Swapping side chains on a minibinder for a Methylobacterium protein

The target was an HTH crp-type domain-containing protein from Methylobacterium.

Target sequence: MLSPLIQKLGIRFRLSDHDRTALQQVNGRIVSVGAHQDLIEEGEASDHVTFIRSGFACRYRILPDGERAIIAYLVPGDACDLYAPLLGRMDHAVATLTRCDVAVVSRQDLGMLTSDHPSIADALHVSDLVDEAISREWLVSMGRRSAEKQIAHLLCELLARLQVVGLATSDSYEFPITQADLADASGLSVVHTNRVLQTLRAEGLVVLRHKNLFIPNLNRLHAFAGFDTNYLHLPPTSNHPARMQFKSDPVRLQ

Starting minibinder: DDELKREYEEFLEQEIEVFRIIGISEDEAVSLIERVLEETDAEFEEYARENPGVSPREIFYIARHYRRMLIYLALIYIIRARRS

Predicted complex (target, then binder):
Amino acid sequence: MLSPLIQKLGIRFRLSDHDRTALQQVNGRIVSVGAHQDLIEEGEASDHVTFIRSGFACRYRILPDGERAIIAYLVPGDACDLYAPLLGRMDHAVATLTRCDVAVVSRQDLGMLTSDHPSIADALHVSDLVDEAISREWLVSMGRRSAEKQIAHLLCELLARLQVVGLATSDSYEFPITQADLADASGLSVVHTNRVLQTLRAEGLVVLRHKNLFIPNLNRLHAFAGFDTNYLHLPPTSNHPARMQFKSDPVRLQ
Amino acid sequence: DDELKREYEEFLEQEIEVFRIIGISEDEAVSLIERVLEETDAEFEEYARENPGVSPREIFYIARHYRRMLIYLALIYIIRARRS
């Protein structure tokens, strides 16, 4: 049911086999949704939480001047609406950018799950704090980075986020985001965004073909973008599964 | 309680740090945060009274998420206006 979420939570937080089984067995349904469809409308009230299982989605608003602002990309493992707004209404919309499969779980069933499994509740809270850090980093990019560094930084961030859920290699991933979608996330015009992508390609920093992004030299792209993974709070690479992490209680795993 | 107060102060400090980085004055930042708090305080107090089974910590996280999104959207608008 929630396999990408389990992968995402397990990278940062120790989940027992009991916790993982509970996440796998939570009541819900899987729905396939085509590209560029709203999953959640602004102002919508819902008694369900939607999780991305496959594909790309976004959070967005339409600004008073009619322009779209994409305020987050959502990848497999991400929740569209984990915490309801105060009155149970969304203050932004969520839409697919590609075809997506989503898992739909009632808030009552999710509430029972987190009540019965405090570690899952803590893991979801940590995941929300990381989402806050990503949002802050996007604001810093828009406010202080050049257009070229902003786009390069975003491409580095997506690599790291997709690696967590097994959807990227060490240096490549499927990048089906259109130039219009990239522009609206960056606060740039489509023309300026295209020019930035051409510059990154001409410098040999990225190769983009048939909706696949390849990074010939990851260290070089990181240095160009000023990318540091600290805000993503990822553990060091290990041969052990993501269920293994160190806290003040170092060993409960085999 | 004192733990929630510390977490609230950390939330505010993180948000103010973003304002400083993107070049928004402290006065503008404080004004925005105060407006968001004023617009939402009564609703969260009522939510807490209507939902006594929800812990203060859970209410804090719900409020944090909602208020952060309001602040984020306001900042997006300001930044985009400066870049246009």
């Amino acid at each position: 049911m929630l396999s990408p979420l389990i992968q995402k939570l397990g990278i940062r937080f120790r989940l027992s086999d009991h916790d993982r089984t509970a996440l796998q067995q939570v009541n819900g349904r899987i729905v396939s949704v085509g590209a560029h469809q709203d999953l959640i409308e602004e102002g919508e009230a819902s008694d369900h939480v939607t999780f991305i299982r496959s594909g790309f989605a976004c959070r967005y608003r339409i600004l008073p001047d009619g322009e779209r602002a994409i305020i987050a990309y959502l990848v497999p493992g991400d929740a569209c609406d984990l915490y309801a707004p105060l009155l149970g209404r969304m203050d932004h919309a969520v839409a697919t950018l590609t075809r997506c499969d989503v898992a739909v779980v009632s808030r009552q069933d999710l509430g029972m799950l987190t009540s019965d499994h405090p570690s899952i509740a803590d893991a979801l809270h940590v995941s929300d704090l990381v989402d806050e850090a990503i949002s802050r980093e996007w604001l810093v990019s828009m406010g202080r980075r050049s257009a070229e560094k902003q786009i390069a930084h975003l491409l580095c961030e997506l690599l790291a986020r997709l690696q967590v859920v097994g959807l990227a290699t060490s240096d490549s991933y499927e990048f089906p985001i259109t130039q219009a979608d990239l522009a609206d996330a960056s606060g740039l015009s489509v023309v300026h965004t295209n020019r930035v992508l051409q510059t990154l390609r001409a410098e040999g920093l990225v190769v983009l073909r048939h909706k696949n992004l390849f990074i010939p030299n990851l260290n070089r792209l990181h240095a160009f973008a000023g990318f540091d993974t600290n805000y993503l709070h990822l553990p060091p690479t290990s041969n052990h599964p993501a269920r293994m992490q160190f806290k003040s209680d170092p060993v409960r795993l085999q | 309680d004192d733990e929630l107060k510390r977490e609230y102060e950390e939330f505010l400090e993180q948000e103010i740090e973003v304002f400083r980085i993107i070049g928004i004055s402290e006065d503008e930042a404080v004004s925005l945060i105060e407006r968001v708090l004023e617009e939402t305080d009564a609703e969260f107090e009522e939510y807490a009274r209507e939902n006594p089974g929800v812990s203060p910590r859970e209410i804090f996280y719900i409020a944090r998420h909602y208020r952060r999104m309001l602040i984020y959207l306001a900042l997006i608008y300001i930044i985009r206006a400066r870049r246009s």

All the structures and outcomes described here were computed, and none was measured in an experiment.

The first mutant of the binder, E43K+R80L, left predicted binding essentially unchanged. E43, on the binder's second helix, had only grazed the target's L87, and lysine found no lasting partner. R80, on the third helix, had rested against target residues L63 and A69 and hydrogen-bonded to the target backbone at R68 and D184. Leucine gave these up and settled against the target's M142 and G187, which may have offset the loss. The starting sequence remained the working design.

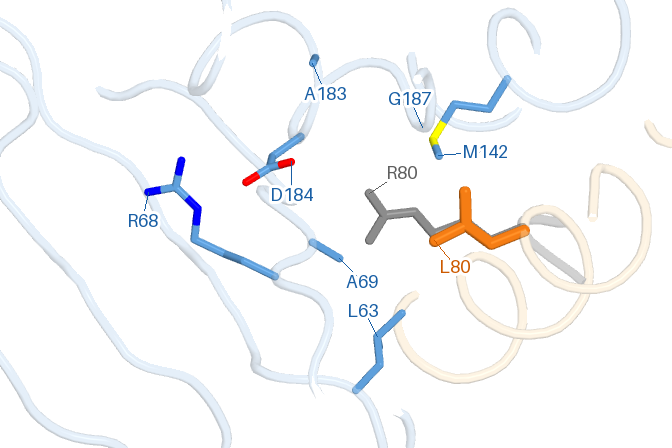
R80L, with the old side chain in gray, the new one in orange, and target residues including L63, A69, M142 and G187 in blue. Throughout, dashed lines are the polar contacts of just the one model drawn; the discussion ignores those that don't recur across predictions.

With E15K+H65N, predicted affinity fell sharply. The binder's H65 had leaned on the target's Y83 and hydrogen-bonded to its D128, while E15, on the first helix, had lightly touched the target's R136. The mutant could not be placed reliably, so any explanation is an inference: lysine may have been repelled by the arginine, and asparagine may have been too small to replace the histidine ring.

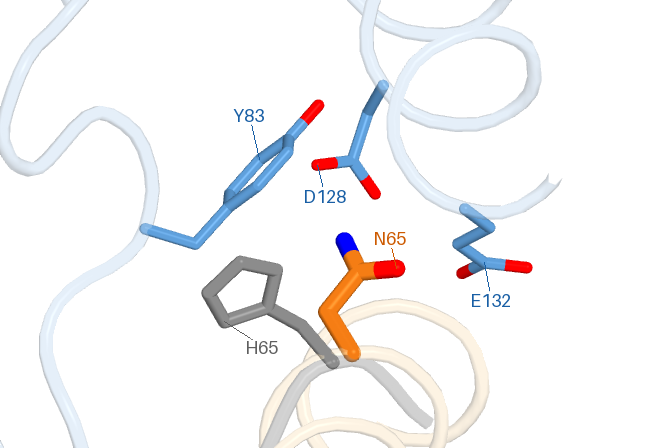
H65N laid onto the earlier design's pose, beside target residues Y83, D128 and E132.

E15M+I22V ranked about level with the working design and was not kept. Methionine made no stable contact, and valine met the target's G143 just as isoleucine had. Both first-helix positions seemed to allow some variation.

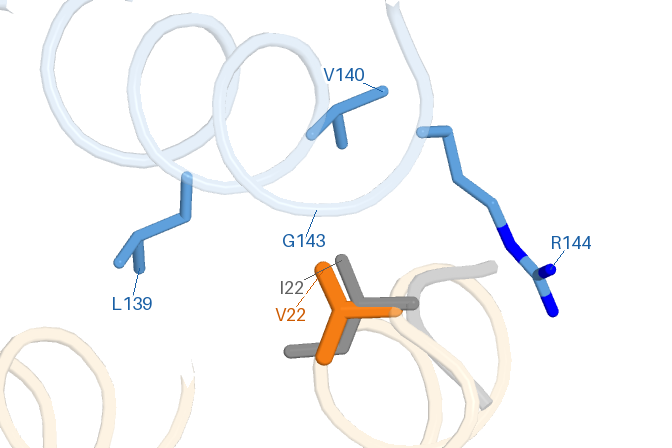
I22V with target residues L139, V140, G143 and R144.

Predicted binding was reduced by F44G+Y47W, both on the second helix. The binder's Y47 had lain against the target's L86, whereas F44 had no steady partner on the target. The new binding arrangement was uncertain. Glycine could have loosened the helix, or tryptophan could have been too bulky for the site.

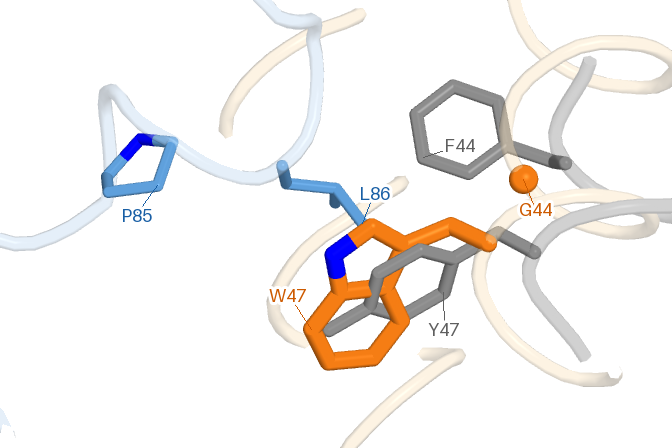
Y47W and F44G with target residues P85 and L86.

R64N+R80L ranked worse, with no dependable placement on the target. The binder's R64 had formed a salt bridge with the target's E132, which neutral asparagine could not preserve. Since R80L had been tolerated in the first mutant, the missing bridge was the likelier cause, although neither swap was tested alone.

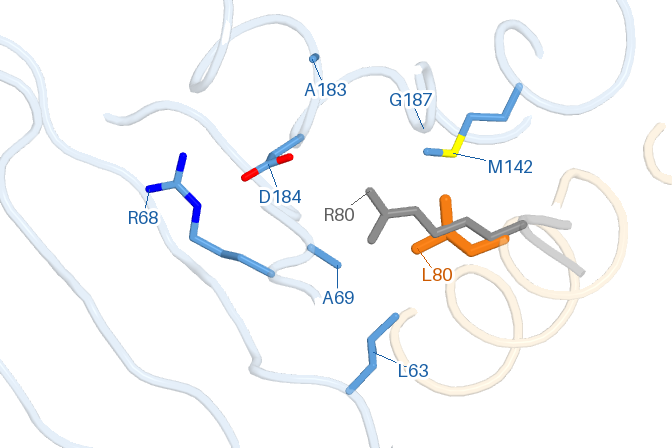
R80L among target residues L63, R68, A69, M142 and D184.

For E15K+E43A, predicted affinity decreased. The two glutamates had only brushed the target, at R136 and L87 respectively, and the mutant's contacts could not be established. Such faint contacts explained little, but a lysine introduced near the target's positive R136 was again a suspect.

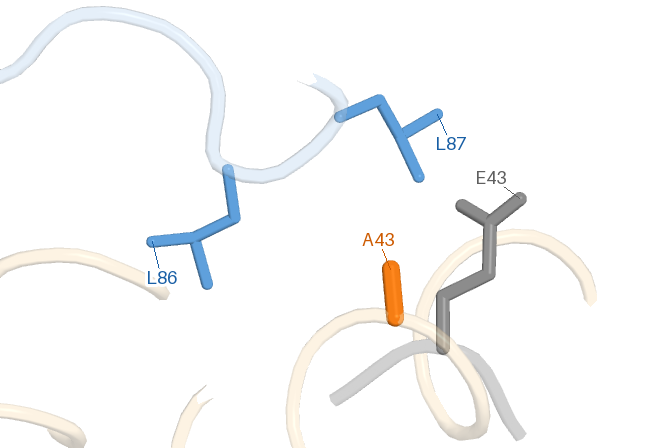
E43A near target residues L86 and L87.

E15K+M69L ranked far worse. The binder's M69 had nestled among the target's I71, D91 and H92, and branched leucine may have fitted there less well than flexible methionine. With no trustworthy model of the complex, its effect could not be separated from that of E15K.

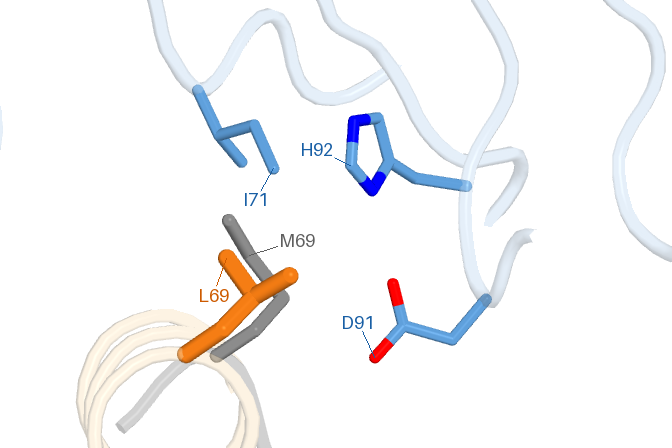
M69L with target residues I71, D91 and H92.

Predicted affinity fell with I21V+M69F. The binder's I21 had touched the target's V140 and made a backbone hydrogen bond to its R144. How the mutant would sit was unclear. Valine may have fallen short of V140, or a rigid phenylalanine may have crowded the space that methionine had occupied.

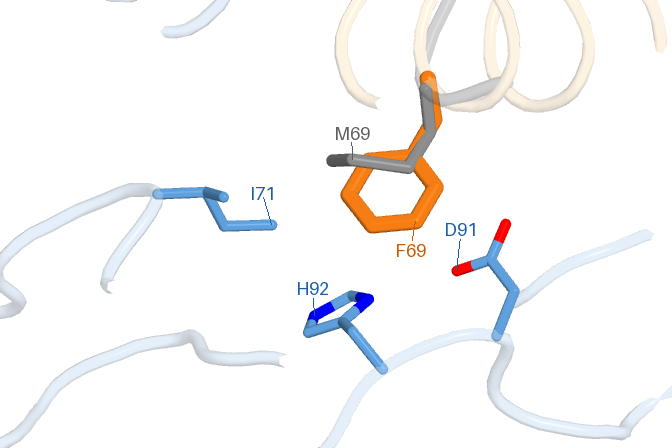
M69F beside target residues I71, D91 and H92.

Y61R+Y77E greatly improved predicted binding. Neither of these third-helix tyrosines had held a steady contact with the target. The new arginine formed a salt bridge with the target's D122 and lay against its H125, while the new glutamate paired with the target's own R61 and touched its L63. Each swap thus met an opposite charge, plausibly securing the helix at two well-separated points.

Other contacts appeared too: the binder's Q14 and E15 engaged the target's R136, the latter through a salt bridge, and the binder's I62 reached the target's Y83. Both swaps were carried into the working design.

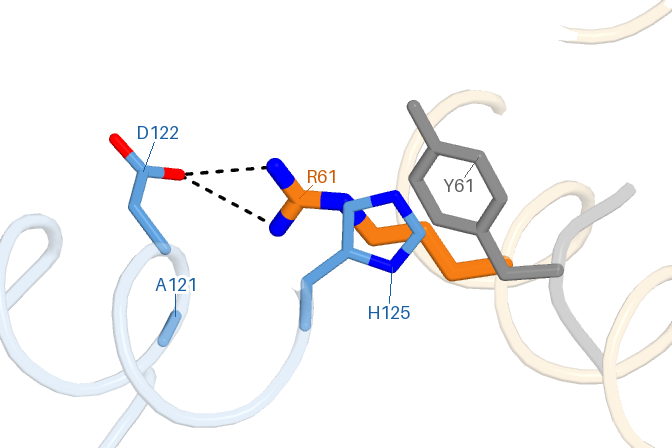
Y61R with target residues A121, D122 and H125.

Against this new baseline, R64K+L70D ranked far worse. The binder's R64 had contacted the target's L129 and bridged to its E132, and L70 had rested on the target's D91. No convincing arrangement emerged for the mutant. An aspartate beside D91 would be expected to repel it, and lysine, though still positive, may not have matched arginine's reach.

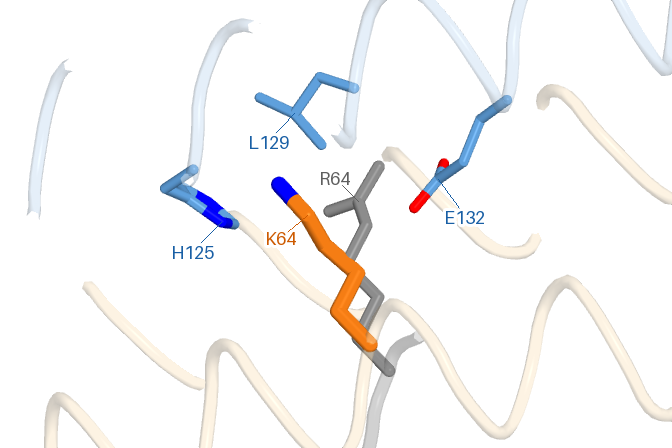
R64K overlaid on the earlier design's pose, with target residues H125, L129 and E132.

E15K+M69R+R83Q brought a large decrease in predicted affinity. Lysine exchanged the salt bridge to the target's R136 for one to its E132, but stayed close to R136's positive charge. Similarly, the arginine at binder position 69 bridged to the target's D81 and D91 while approaching its R59. The binder's R83 had lain on the target's M142 and hydrogen-bonded to its Q150 and S186 backbone, whereas glutamine only skimmed the surface. The new salt bridges apparently could not make up for nearby like charges and lost hydrogen bonds.

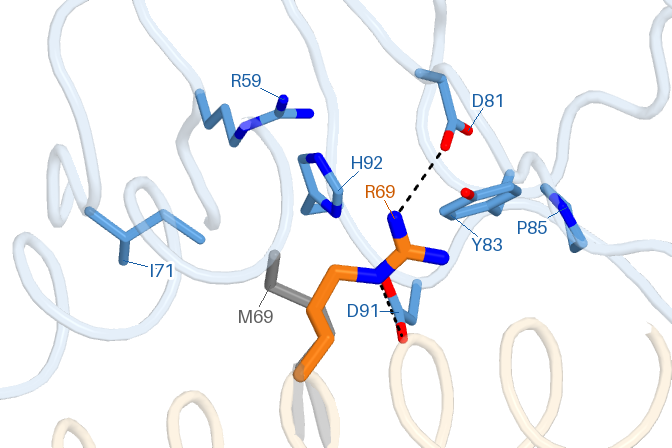
M69R among target residues R59, D81, D91 and H92.

Predicted binding was about the same after F44I+I62V, and the working design stayed as it was. The binder's F44 had by now come to rest on the target's L87, a contact that isoleucine lost. Valine at position 62 still reached the target's Y83 and L86. This region seemed to tolerate somewhat smaller hydrophobic side chains.

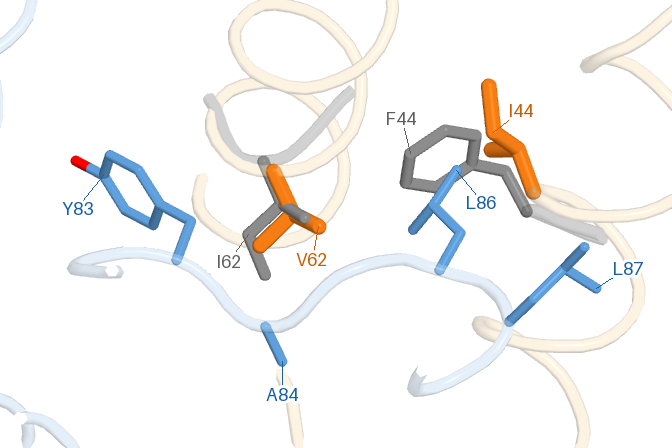
I62V and F44I with target residues Y83, A84, L86 and L87.

With L73T+L75Y+I79E, predicted affinity fell steeply. All three original residues had made nonpolar contacts along the third helix: L73 with the target's R61, I71 and D91, L75 with its L139, and I79 with its L139 and M142. The mutant's position was unresolved, but a smaller polar group, a bulky ring and a charge were probably a poor combined match for this largely hydrophobic surface.

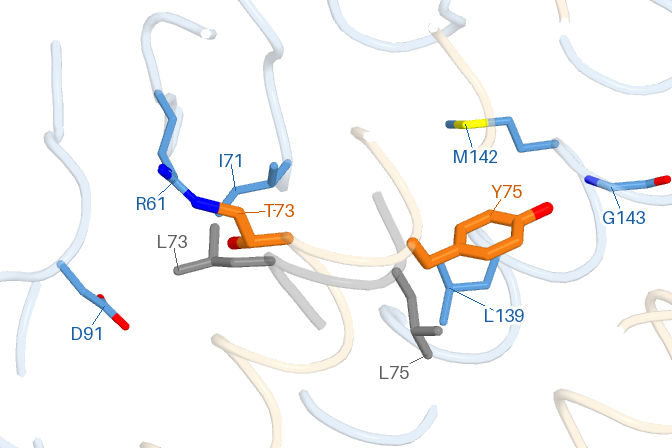
L73T and L75Y with target residues R61, I71, D91 and L139.

I21P+I62V+Y66D strongly reduced predicted binding and left no credible bound structure. The binder's Y66 had touched the target's L87 and hydrogen-bonded to its D91, so aspartate would have set two acids side by side. Proline may also have distorted the first helix where it met the target's V140. I62V, tolerated earlier, was the least likely culprit.

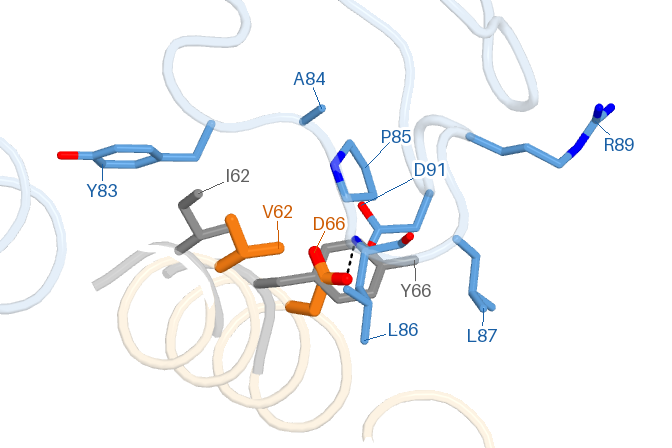
Y66D and I62V with target residues Y83, L86, L87 and D91.

The mutant I21Y+Y72F ranked worse. Tyrosine at position 21 kept the contact with the target's V140 and added a backbone hydrogen bond to its R144. Phenylalanine at 72 still sat against the target's I71, S135 and L139, but without a hydroxyl it lost the hydrogen bond to the I71 backbone. That loss was a plausible cause, though the binder's E77 and R80 also shed contacts.

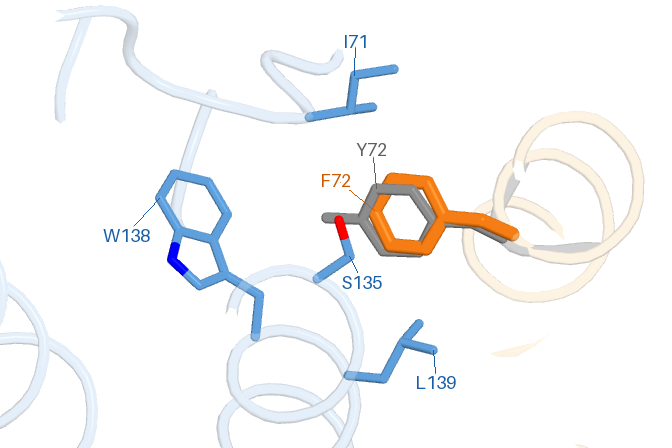
Y72F with target residues I71, S135, W138 and L139.

Predicted affinity rose with F60Y+Y66K+I79L. Position 60 had no steady target contact before or after. Lysine at 66 replaced tyrosine's hydrogen bond to the target's D91 with a salt bridge, and leucine at 79 kept the target's L139 and M142 while adding G143. The binder also shifted on the target, bringing its R80 against M142. A positive charge facing D91 made chemical sense given the earlier aspartate mutants, but no single swap could be credited. All three entered the working design.

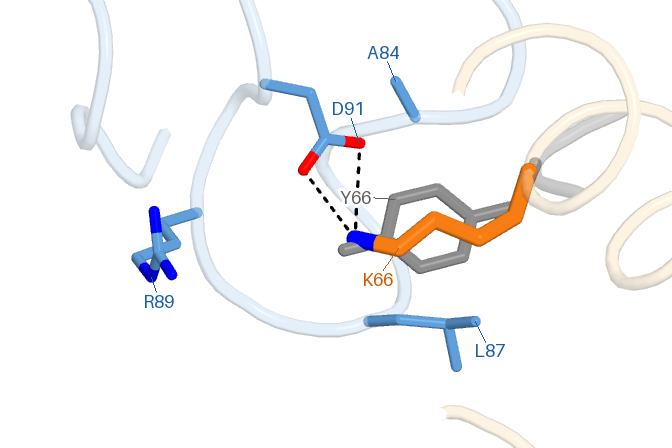
Y66K with target residues A84, L87, R89 and D91.

E15W+R68W increased predicted affinity. The binder gave up salt bridges from E15 to the target's R136 and from R68 to the target's D128 and E132. In return, W15 spread across the target's E132, R136 and L139 and hydrogen-bonded to E132, while W68 covered its D128, D131, E132 and S135 and hydrogen-bonded to D128. Tryptophan may have suited this charged helix because its broad ring can cover the carbon portions of side chains while its NH donates a hydrogen bond to an acid. The working design took on both swaps.

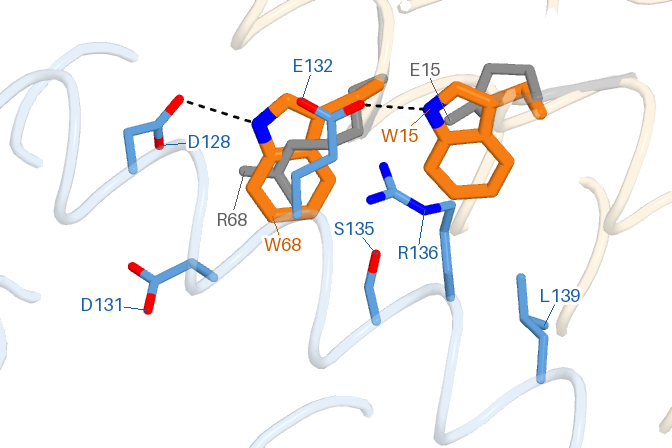
R68W and E15W with target residues D128, D131, E132, S135, R136 and L139.

E3R+Q14R+H65N reduced predicted binding. The binder's E3 had formed a salt bridge with the target's R252, and arginine there lost contact. Q14 had hydrogen-bonded to the target's R136, where arginine instead put like charges together. H65 had fitted against the target's Y83, A84 and D128, but asparagine made only glancing contact and lost the hydrogen bond to D128. Any of these could have contributed, and none was kept.

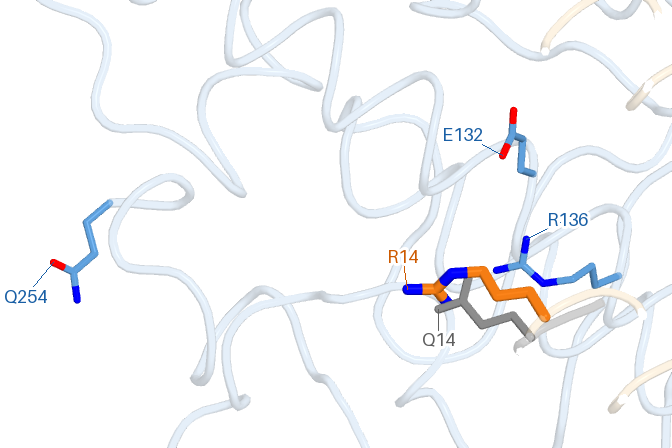
Q14R with target residues E132, R136 and Q254.

The best design overall carried E15W+F60Y+Y61R+Y66K+R68W+Y77E+I79L. It ranked far better than the start, and its interface was predicted with confidence.

Final sequence: DDELKREYEEFLEQWIEVFRIIGISEDEAVSLIERVLEETDAEFEEYARENPGVSPREIYRIARHKRWMLIYLALIEILRARRS

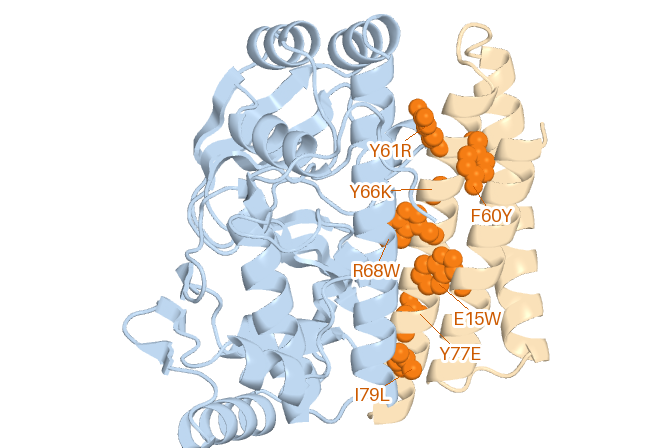
The whole final complex, with the target in pale blue, the binder in pale orange, and side chains that differ from the start as orange spheres.

For this target, the predictions favored a binder whose third helix laid a hydrophobic strip across the target's I71, L139 and M142. Binder residues Y72, L73, L75, I76 and L79 supplied it, with the Y72 hydroxyl reaching the target backbone, while V18 and I21 added support from the first helix. The best design also had tryptophans at 15 and 68 over the target helix from D128 to L139, and kept histidine at 65 and methionine at 69.

Around that core, the predictions favored complementary charges: arginine at binder position 61 for the target's D122, arginine at 64 for its E132, lysine at 66 for its D91, glutamate at 77 for its R61, and glutamate at 3 for its R252. Arginine at binder position 83 provided hydrogen bonds at the helix's end, and positions 22, 43, 62 and 80 appeared more forgiving.

Because swaps always came in groups, the warnings are inferences. The predictions disfavored mutants that put positive residues at binder positions 14 or 15 near the target's R136, or acids at 66 or 70 near its D91. They also disfavored those that added polar or charged residues to the hydrophobic strip, removed hydrogen bonds at 65, 72 or 83, or introduced glycine or proline into a helix.